# Side-chain substitutions in a minibinder for an Oenococcus oeni decarboxylase

The target was an orotidine 5'-phosphate decarboxylase / HUMPS family protein from Oenococcus oeni.

Target sequence: MKLQAAIDRRSLQETIELAKKLDPIIDIVEIGTSAIKDFGFAALKNLKSEFHHAEILFDIKTNDEGDYEFKSGYKAGADILTVMGAMDLSTLKKTYQVSQDFHRDMFIDLMAMK

Starting binder sequence: MEIEVSVFYENLNKDLSDEEVAEARDERIREIFKEVFGNGELLRSDSRGSVFTAAFDVDDDVDVQDLIRRLRDALGDDLEDIGVRVVNLYIFLR

The predicted pose of the binder on its target:
Amino acid sequence: MKLQAAIDRRSLQETIELAKKLDPIIDIVEIGTSAIKDFGFAALKNLKSEFHHAEILFDIKTNDEGDYEFKSGYKAGADILTVMGAMDLSTLKKTYQVSQDFHRDMFIDLMAMK
Amino acid sequence: MEIEVSVFYENLNKDLSDEEVAEARDERIREIFKEVFGNGELLRSDSRGSVFTAAFDVDDDVDVQDLIRRLRDALGDDLEDIGVRVVNLYIFLR
């Protein structure tokens, strides 16, 4: 059984504190989209070095500027980044190429697809 | 604090369809959630496809580590007798 927990709508300190408490007991810790926008990568870049078990997902929901956003997110310590599934094929290809260059993962967010 | 849990499962029965196990499966998941969330207020629930989702309003001082551990332990073992396996657990902390 795989466990993922998402943290959103909290202060920076609460987010970091909760992420570190969850690390030993879950497989993926997700930092939500609102948290990423509120804090920025600079505030989150040291979180990965404090992890010992879980992967870190930054739910950035990339919709354009995919190569820039993915490079920035992986450099900030993300193991997994998200891209919107409704994006055109060129954006999906660019984000996929960056994920391969960094040897990291991406998830496709299907929320807006119908 | 709002905690939303999505339970992703698969039916391992060779002789029973998804429909034939659905009532027992969903009732078992609801019982587990009632035990784990205790006096938390159920805000919403939905059972669709291979996913059961529920959201609860709980006290802000709840021990989230203990709650997640109890969810994992209960959902890991309690559905095997009806041939259902939980494969993923998504937890949204808002």
């Amino acid at each position: 059984m795989k466990l993922q927990a998402a943290i959103d709508r909290r202060s920076l300190q609460e987010t970091i504190e909760l992420a570190k408490k969850l690390d030993p007991i879950i497989d993926i810790v997700e930092i939500g989209t609102s948290a990423i926008k509120d804090f920025g990568f600079a505030a989150l870049k040291n979180l990965k070095s404090e992890f010992h078990h879980a992967e870190i997902l930054f739910d950035i929901k990339t919709n354009d500027e995919g190569d820039y956003e993915f490079k920035s997110g992986y450099k900030a310590g993300a193991d997994i980044l998200t891209v919107m599934g409704a994006m055109d094929l060129s954006t999906l290809k660019k984000t996929y190429q960056v994920s391969q260059d960094f040897h990291r993962d991406m998830f496709i967010d299907l929320m807006a697809m119908k | 604090m709002e905690i939303e849990v999505s339970v992703f499962y698969e039916n391992l029965n060779k002789d029973l369809s998804d429909e034939e196990v659905a009532e027992a499966r969903d009732e078992r998941i609801r019982e587990i959630f009632k035990e784990v969330f205790g006096n938390g207020e159920l805000l919403r629930s939905d059972s669709r496809g291979s996913v059961f989702t529920a959201a609860f309003d709980v006290d802000d001082d709840v021990d989230v580590q203990d709650l997640i551990r109890r969810l994992r332990d209960a959902l890991g073992d309690d559905l095997e007798d009806i041939g259902v396996r939980v494969v993923n657990l998504y937890i949204f902390l808002r």

All structures and changes in binding described here were predicted by computer, and none was measured.

## 1. Binder Arg72 and Ile91

Alanine in place of Arg72, with valine in place of Ile91, had a negative predicted effect. In the binder's second helix, Ala72 still met target Leu3 but no longer reached target Met1. In its fourth strand, Val91 kept the backbone hydrogen bonds to target Gln4 and Ala6 and the contact with Ala5. Either shortening may have loosened the fit, and the starting sequence remained the working design.

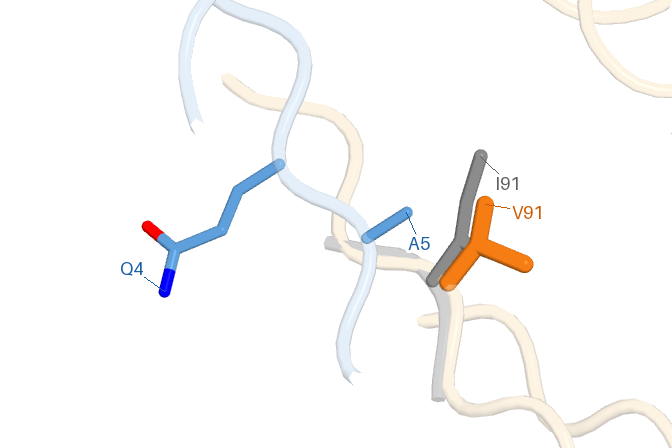
Valine in place of Ile91 near target Gln4 and Ala5, with the old side chain gray, the new one orange and target residues blue. Each close-up shows one of several predicted models, with close polar atoms joined by dashes; some don't hold up in repeat predictions, and the text doesn't count them.

## 2. Binder Arg72 and Asn88

Alanine in place of Arg72 was next paired with lysine in place of Asn88, and the predicted effect was positive. Asn88, in the fourth strand, had only grazed the target, whereas the longer lysine lay against target Lys2 and Gln4 and hydrogen-bonded to the latter. That gain plausibly outweighed the lost contacts of Arg72 with target Met1 and binder Leu93 with target Leu18. Both substitutions entered the working design.

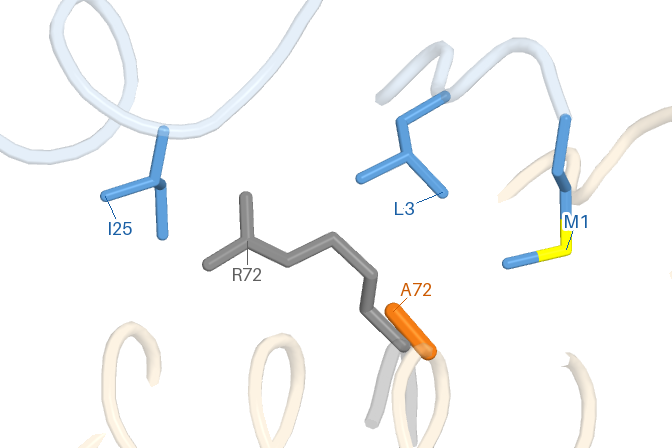
Alanine in place of Arg72, with target Met1, Leu3 and Ile25.

## 3. Binder Glu27 and Ile91

With arginine in place of Glu27 and valine in place of Ile91, the predicted effect was negative. Position 27, in the first helix, made no lasting target contact either way. Val91 kept isoleucine's partners, but binder Ile68 lost target Ile25 and binder Leu89 lost target Met1. Valine's recurrence suggested that its missing carbon mattered. Neither substitution was kept.

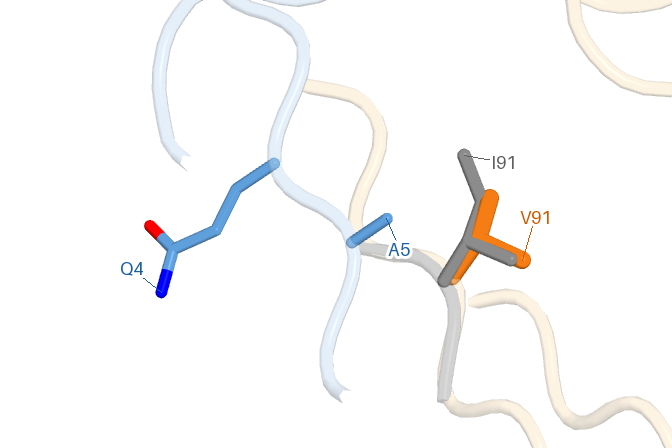
Valine in place of Ile91, beside target Gln4 and Ala5.

## 4. Binder Arg69 and Val87

Aspartate in place of Arg69 and leucine in place of Val87 gave a strongly negative predicted effect. Position 69, in the second helix, brushed target Ile25 before and after, and strand position 87 kept its backbone bond to target Lys2. Binder Arg94 lost contact with target Arg9, but so small a change hardly explained the result. The variant was discarded.

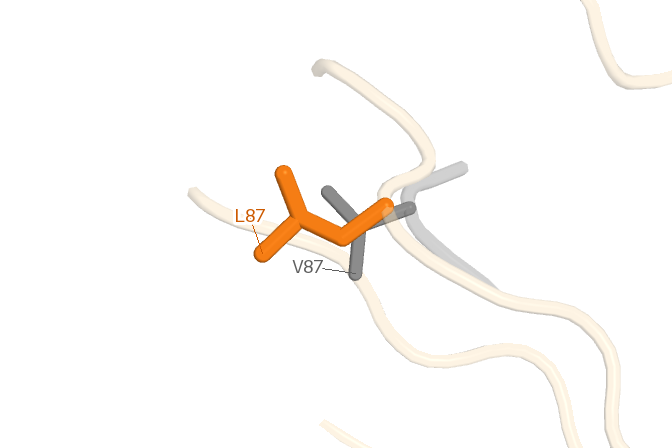
Leucine in place of Val87, with no target residue near enough to be drawn.

## 5. Binder Glu27, Val87 and Phe92

This variant combined arginine in place of Glu27, leucine in place of Val87 and alanine in place of Phe92. The predicted effect was positive. Arg27 had no steady target partner, Leu87 preserved the backbone bond, and Ala92 gave up most of phenylalanine's contact with target Ala6 and Asp8. The contacts did not explain the gain, but all three were carried forward. Tolerance of Leu87 here pointed to Asp69 as the likelier liability in variant 4.

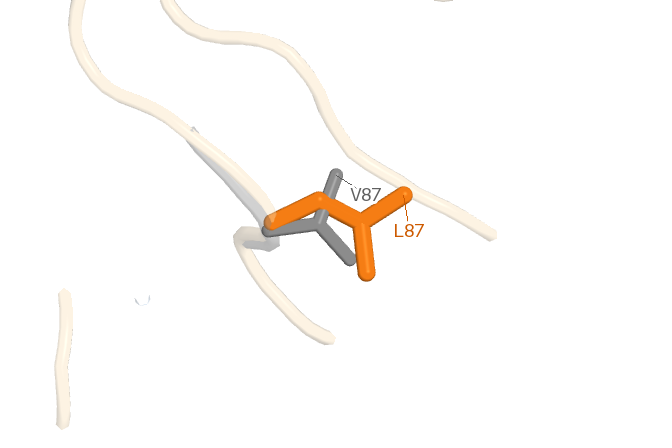
Leucine in place of Val87, with no target residue within drawing range.

## 6. Binder Val64 and Leu87

The predicted effect of isoleucine in place of Val64 and arginine in place of Leu87 was strongly negative. The binder shifted. Helix position 64 lost its faint contact with target Leu18 and Leu22, and Arg87 traded the backbone bond to target Lys2 for a glancing contact with Met111. Binder Asp60 also lost its salt bridge to target Arg10. A positive charge near Lys2 may have been unwelcome, and the working design stood.

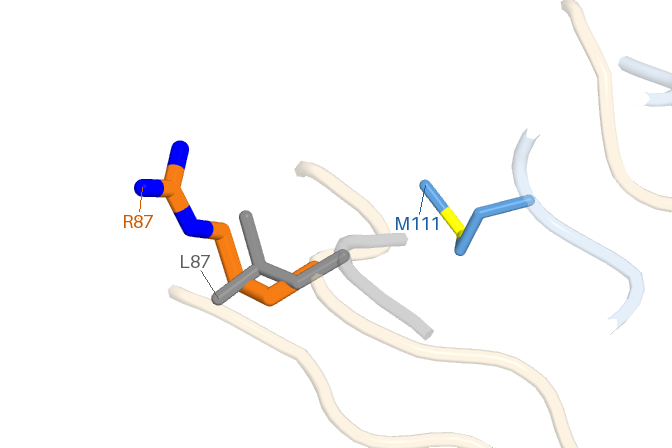
Arginine in place of Leu87 near target Met111, with the old binder laid onto the new pose.

## 7. Binder Leu87 and Arg94

Glutamate in place of Leu87, together with phenylalanine in place of Arg94, had a positive predicted effect. Arg94, at the strand's end, had sat beside the like-charged target Arg9. Phenylalanine probably relieved that repulsion while resting against target Asp8 and Arg9 and keeping the backbone hydrogen bond to Arg10. Glu87 retained the backbone bond to target Lys2, with no salt bridge evident. Binder Met1 moved from target Arg10 to Leu18, and binder Ile68 gained target Ile26. Both substitutions were adopted.

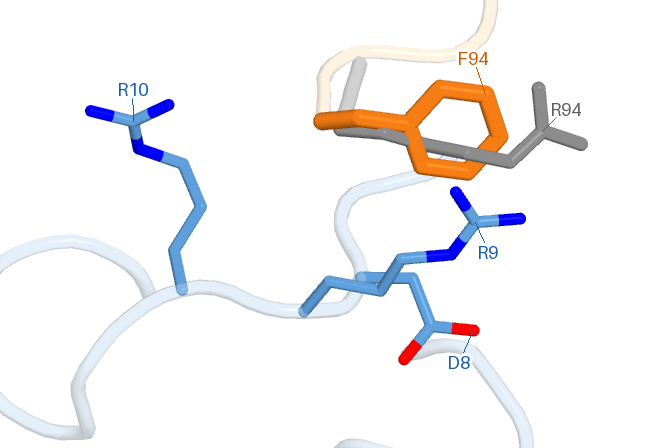
Phenylalanine in place of Arg94, with target Asp8, Arg9 and Arg10.

## 8. Binder Lys88 and Leu93

For aspartate in place of Lys88 and glutamate in place of Leu93, the predicted effect was negative. The short Asp88 lost the hydrogen bond to target Gln4. Glu93 brought its charge close to target Asp8 and lacked leucine's Leu18 contact and backbone bonds to Ala6 and Asp8. Binder Phe94 bonded to Ala6 instead, suggesting that the strand had slipped. Neither was retained.

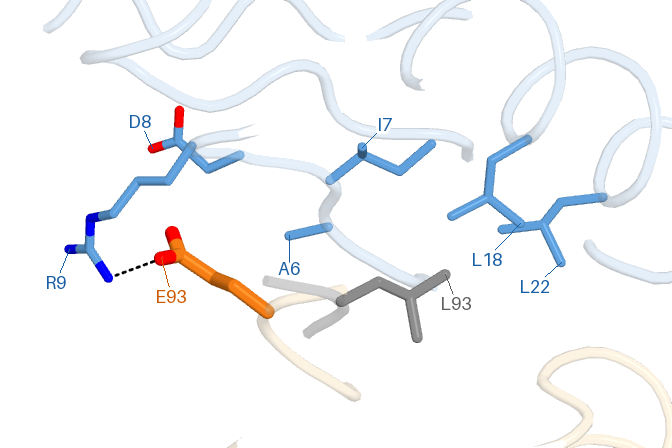
Glutamate in place of Leu93, with target residues including Ala6, Asp8 and Leu18.

## 9. Binder Tyr90, Leu93 and Phe94

Phenylalanine in place of Tyr90, histidine in place of Leu93 and glutamine in place of Phe94 produced a strongly negative predicted effect. The binder could not be placed reliably, leaving no new contacts to interpret. Tyr90 had hydrogen-bonded to target Glu30, and losing that bond while making the strand's end more polar may have weakened its hold. The variant was dropped.

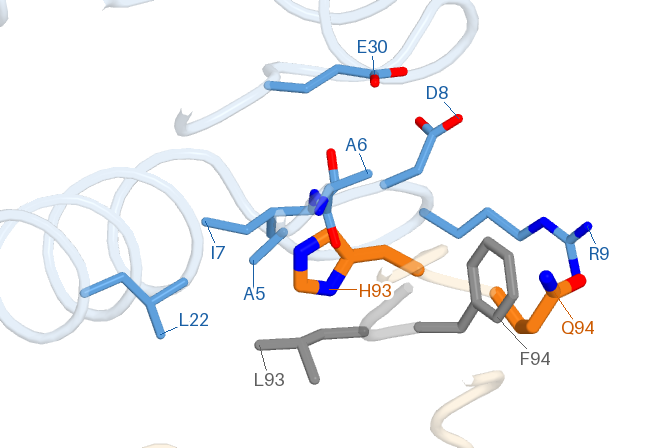
Histidine in place of Leu93 and glutamine in place of Phe94, laid onto the earlier pose near target Ala6, Asp8 and Arg9.

## 10. Binder Tyr90, Ile91 and Phe94

Here phenylalanine in place of Tyr90 accompanied proline in place of Ile91 and asparagine in place of Phe94. The predicted effect was strongly negative, with no dependable binding arrangement. Proline has no backbone amide hydrogen, so it probably broke the pairing that Ile91 had made with target Gln4 and Ala6. Loss of the ring at 94 may have contributed. None was kept.

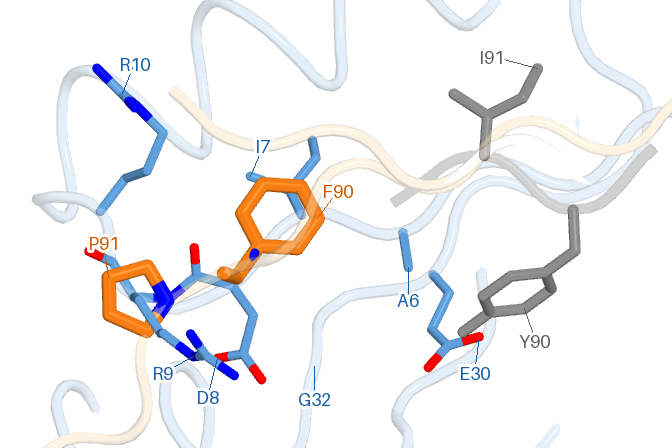
Phenylalanine in place of Tyr90 and proline in place of Ile91, laid onto the earlier pose near target Ala6, Asp8 and Glu30.

## 11. Binder Ala72, Ile91 and Phe94

A negative predicted effect followed from aspartate in place of Ala72, valine in place of Ile91 and valine in place of Phe94. Asp72 put a charge against nonpolar target Met1 and Leu3, while Val91 kept its partners. Val94 only skimmed target Asp8 and Arg10, losing the Arg9 contact and backbone bond. Binder Ile68 also left target Ile25 and Ile26. Poorer packing seemed responsible, and the working design was unchanged.

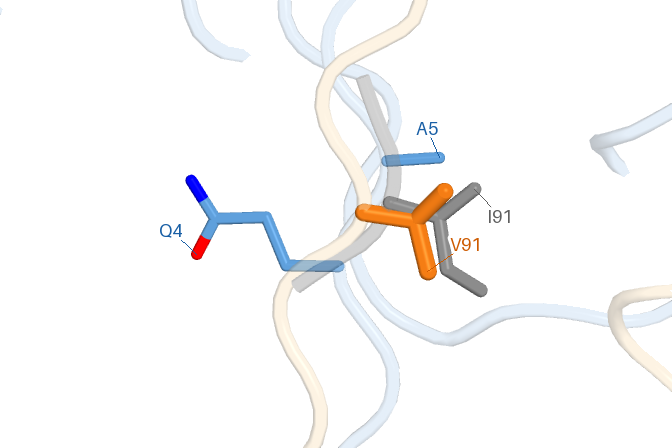
Valine in place of Ile91, shown with target Gln4 and Ala5.

## 12. Binder Met1, Gln65 and Leu89

Tryptophan in place of Met1, isoleucine in place of Gln65 and glutamine in place of Leu89 had a strongly negative predicted effect. Trp1, in the first strand, added contact with target Arg10. Ile65, in the second helix, met target Leu18 and Leu22 but left Ile25 and could not form glutamine's hydrogen bond to the Lys21 backbone. Gln89 kept its backbone bonds but lost target Met1 and set a polar group against Leu3. The added contacts apparently did not compensate, and the variant was set aside.

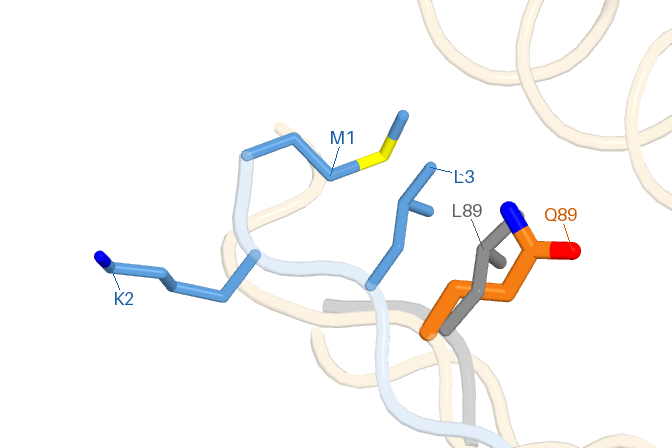
Glutamine in place of Leu89, with target Met1, Lys2 and Leu3.

## 13. Binder Ile68 and Lys88

With tryptophan in place of Ile68 and arginine in place of Lys88, the predicted effect was strongly negative. Trp68 extended beyond target Ile25 and Ile26 to Leu3, Gln4 and Ala5. Arg88 kept the hydrogen bond to target Gln4 but packed less against it. Binder Ile91 lost its packing with target Ala5, and Tyr90 with Glu30, suggesting that the bulky indole crowded the paired strands. Neither was adopted.

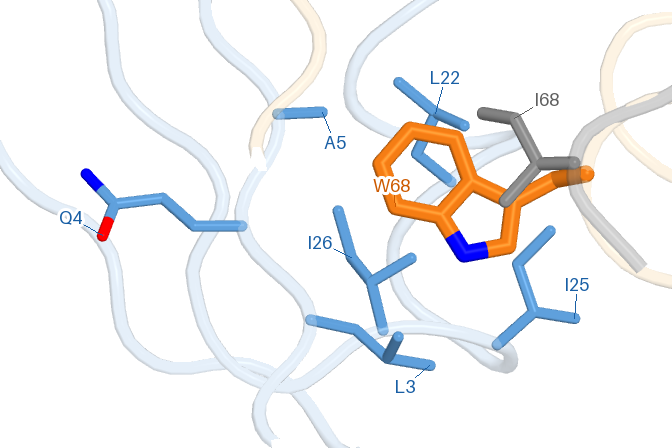
Tryptophan in place of Ile68, among target residues including Leu3, Ala5, Ile25 and Ile26.

## 14. Binder Val64 and Gln65

The predicted effect was negative for phenylalanine in place of Val64 and glutamate in place of Gln65. Phe64 made fuller contact with target Leu18, but binder Met1 lost that partner. Glu65 retained target Ile25 while losing Lys21, probably because a carboxylate cannot donate a hydrogen bond to a backbone carbonyl. The working design stayed as it was.

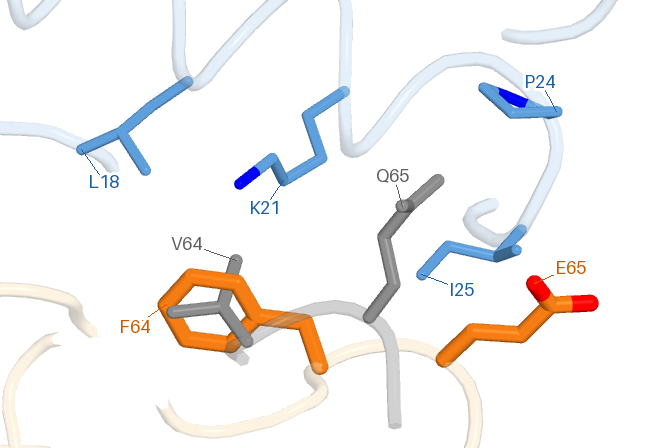
Glutamate in place of Gln65 and phenylalanine in place of Val64, with target Leu18, Lys21, Pro24 and Ile25.

## 15. Binder Tyr90 and Phe94

Phenylalanine in place of Tyr90 and tyrosine in place of Phe94 had an essentially neutral predicted effect. Phe90 lost the hydrogen bond to target Glu30 but still covered Gln4, Ala6 and Glu30, and Tyr94 reproduced phenylalanine's contacts. The rings seemed to matter more than the hydroxyls, making Phe90 an unlikely main cause in variants 9 and 10. The working design was retained.

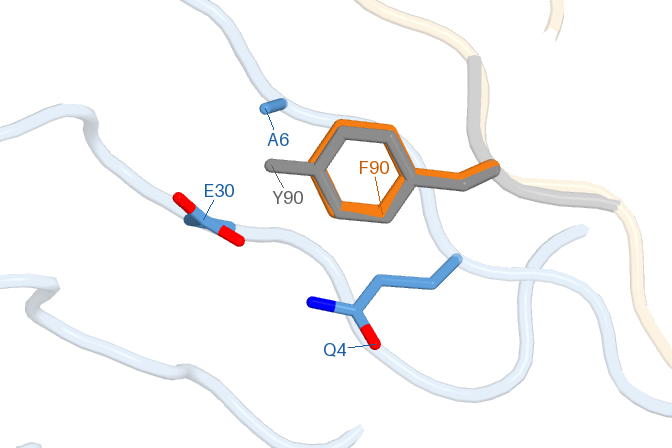
Phenylalanine in place of Tyr90, with target Gln4, Ala6 and Glu30.

## 16. Binder Leu89 and Phe94

Proline in place of Leu89 and glutamine in place of Phe94 had a strongly negative predicted effect, and no trustworthy complex emerged. Leu89 had formed backbone bonds with target Lys2 and Gln4 while touching Met1 and Leu3. Proline probably interrupted that pairing, although Phe94's ring was lost too. Neither was carried forward.

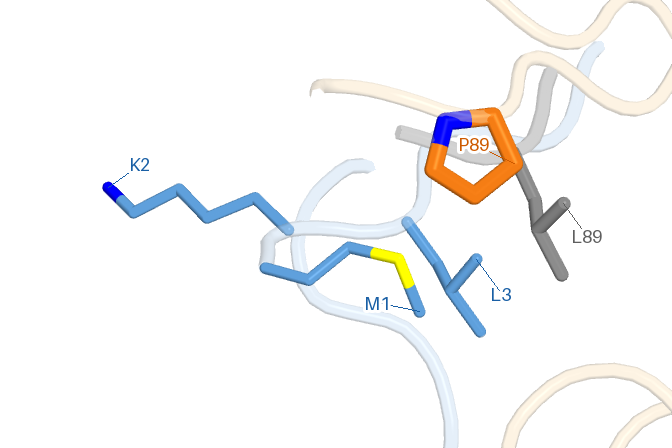
Proline in place of Leu89, with target Met1, Lys2 and Leu3.

## The final design and the target's preferences

Variant 7 was the best design, carrying Arg27, Ala72, Glu87, Lys88, Ala92 and Phe94. Its interface was predicted with confidence, and its predicted binding was far better than that of the starting design.

Final binder sequence: MEIEVSVFYENLNKDLSDEEVAEARDRRIREIFKEVFGNGELLRSDSRGSVFTAAFDVDDDVDVQDLIRRLADALGDDLEDIGVRVEKLYIALF

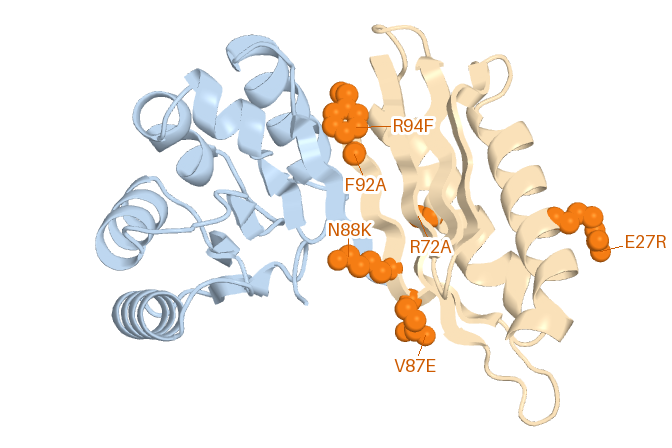
The final complex, with the target pale blue, the binder pale orange and side chains differing from the start as orange spheres.

Because substitutions came in groups, individual preferences remained inferences. The predictions favored an unbroken binder strand paired with target Lys2 to Asp8 through positions 87, 89, 91 and 93. Along it, they favored leucine at 89 and 93, isoleucine over valine at 91, lysine at 88 reaching target Gln4, and aromatic rings at 90 and 94. Position 87 accepted valine, leucine or glutamate. In the second helix, they favored glutamine at 65 for the target Lys21 backbone, isoleucine at 68 against target Ile25 and Ile26, and alanine at 72 beside target Leu3.

The predictions disfavored proline in the pairing strand, excess bulk at 68, aspartate at 69, polar replacements for the strand's leucines, and charges matching their target neighbors, such as arginine near Lys2 or Arg9 and glutamate near Asp8.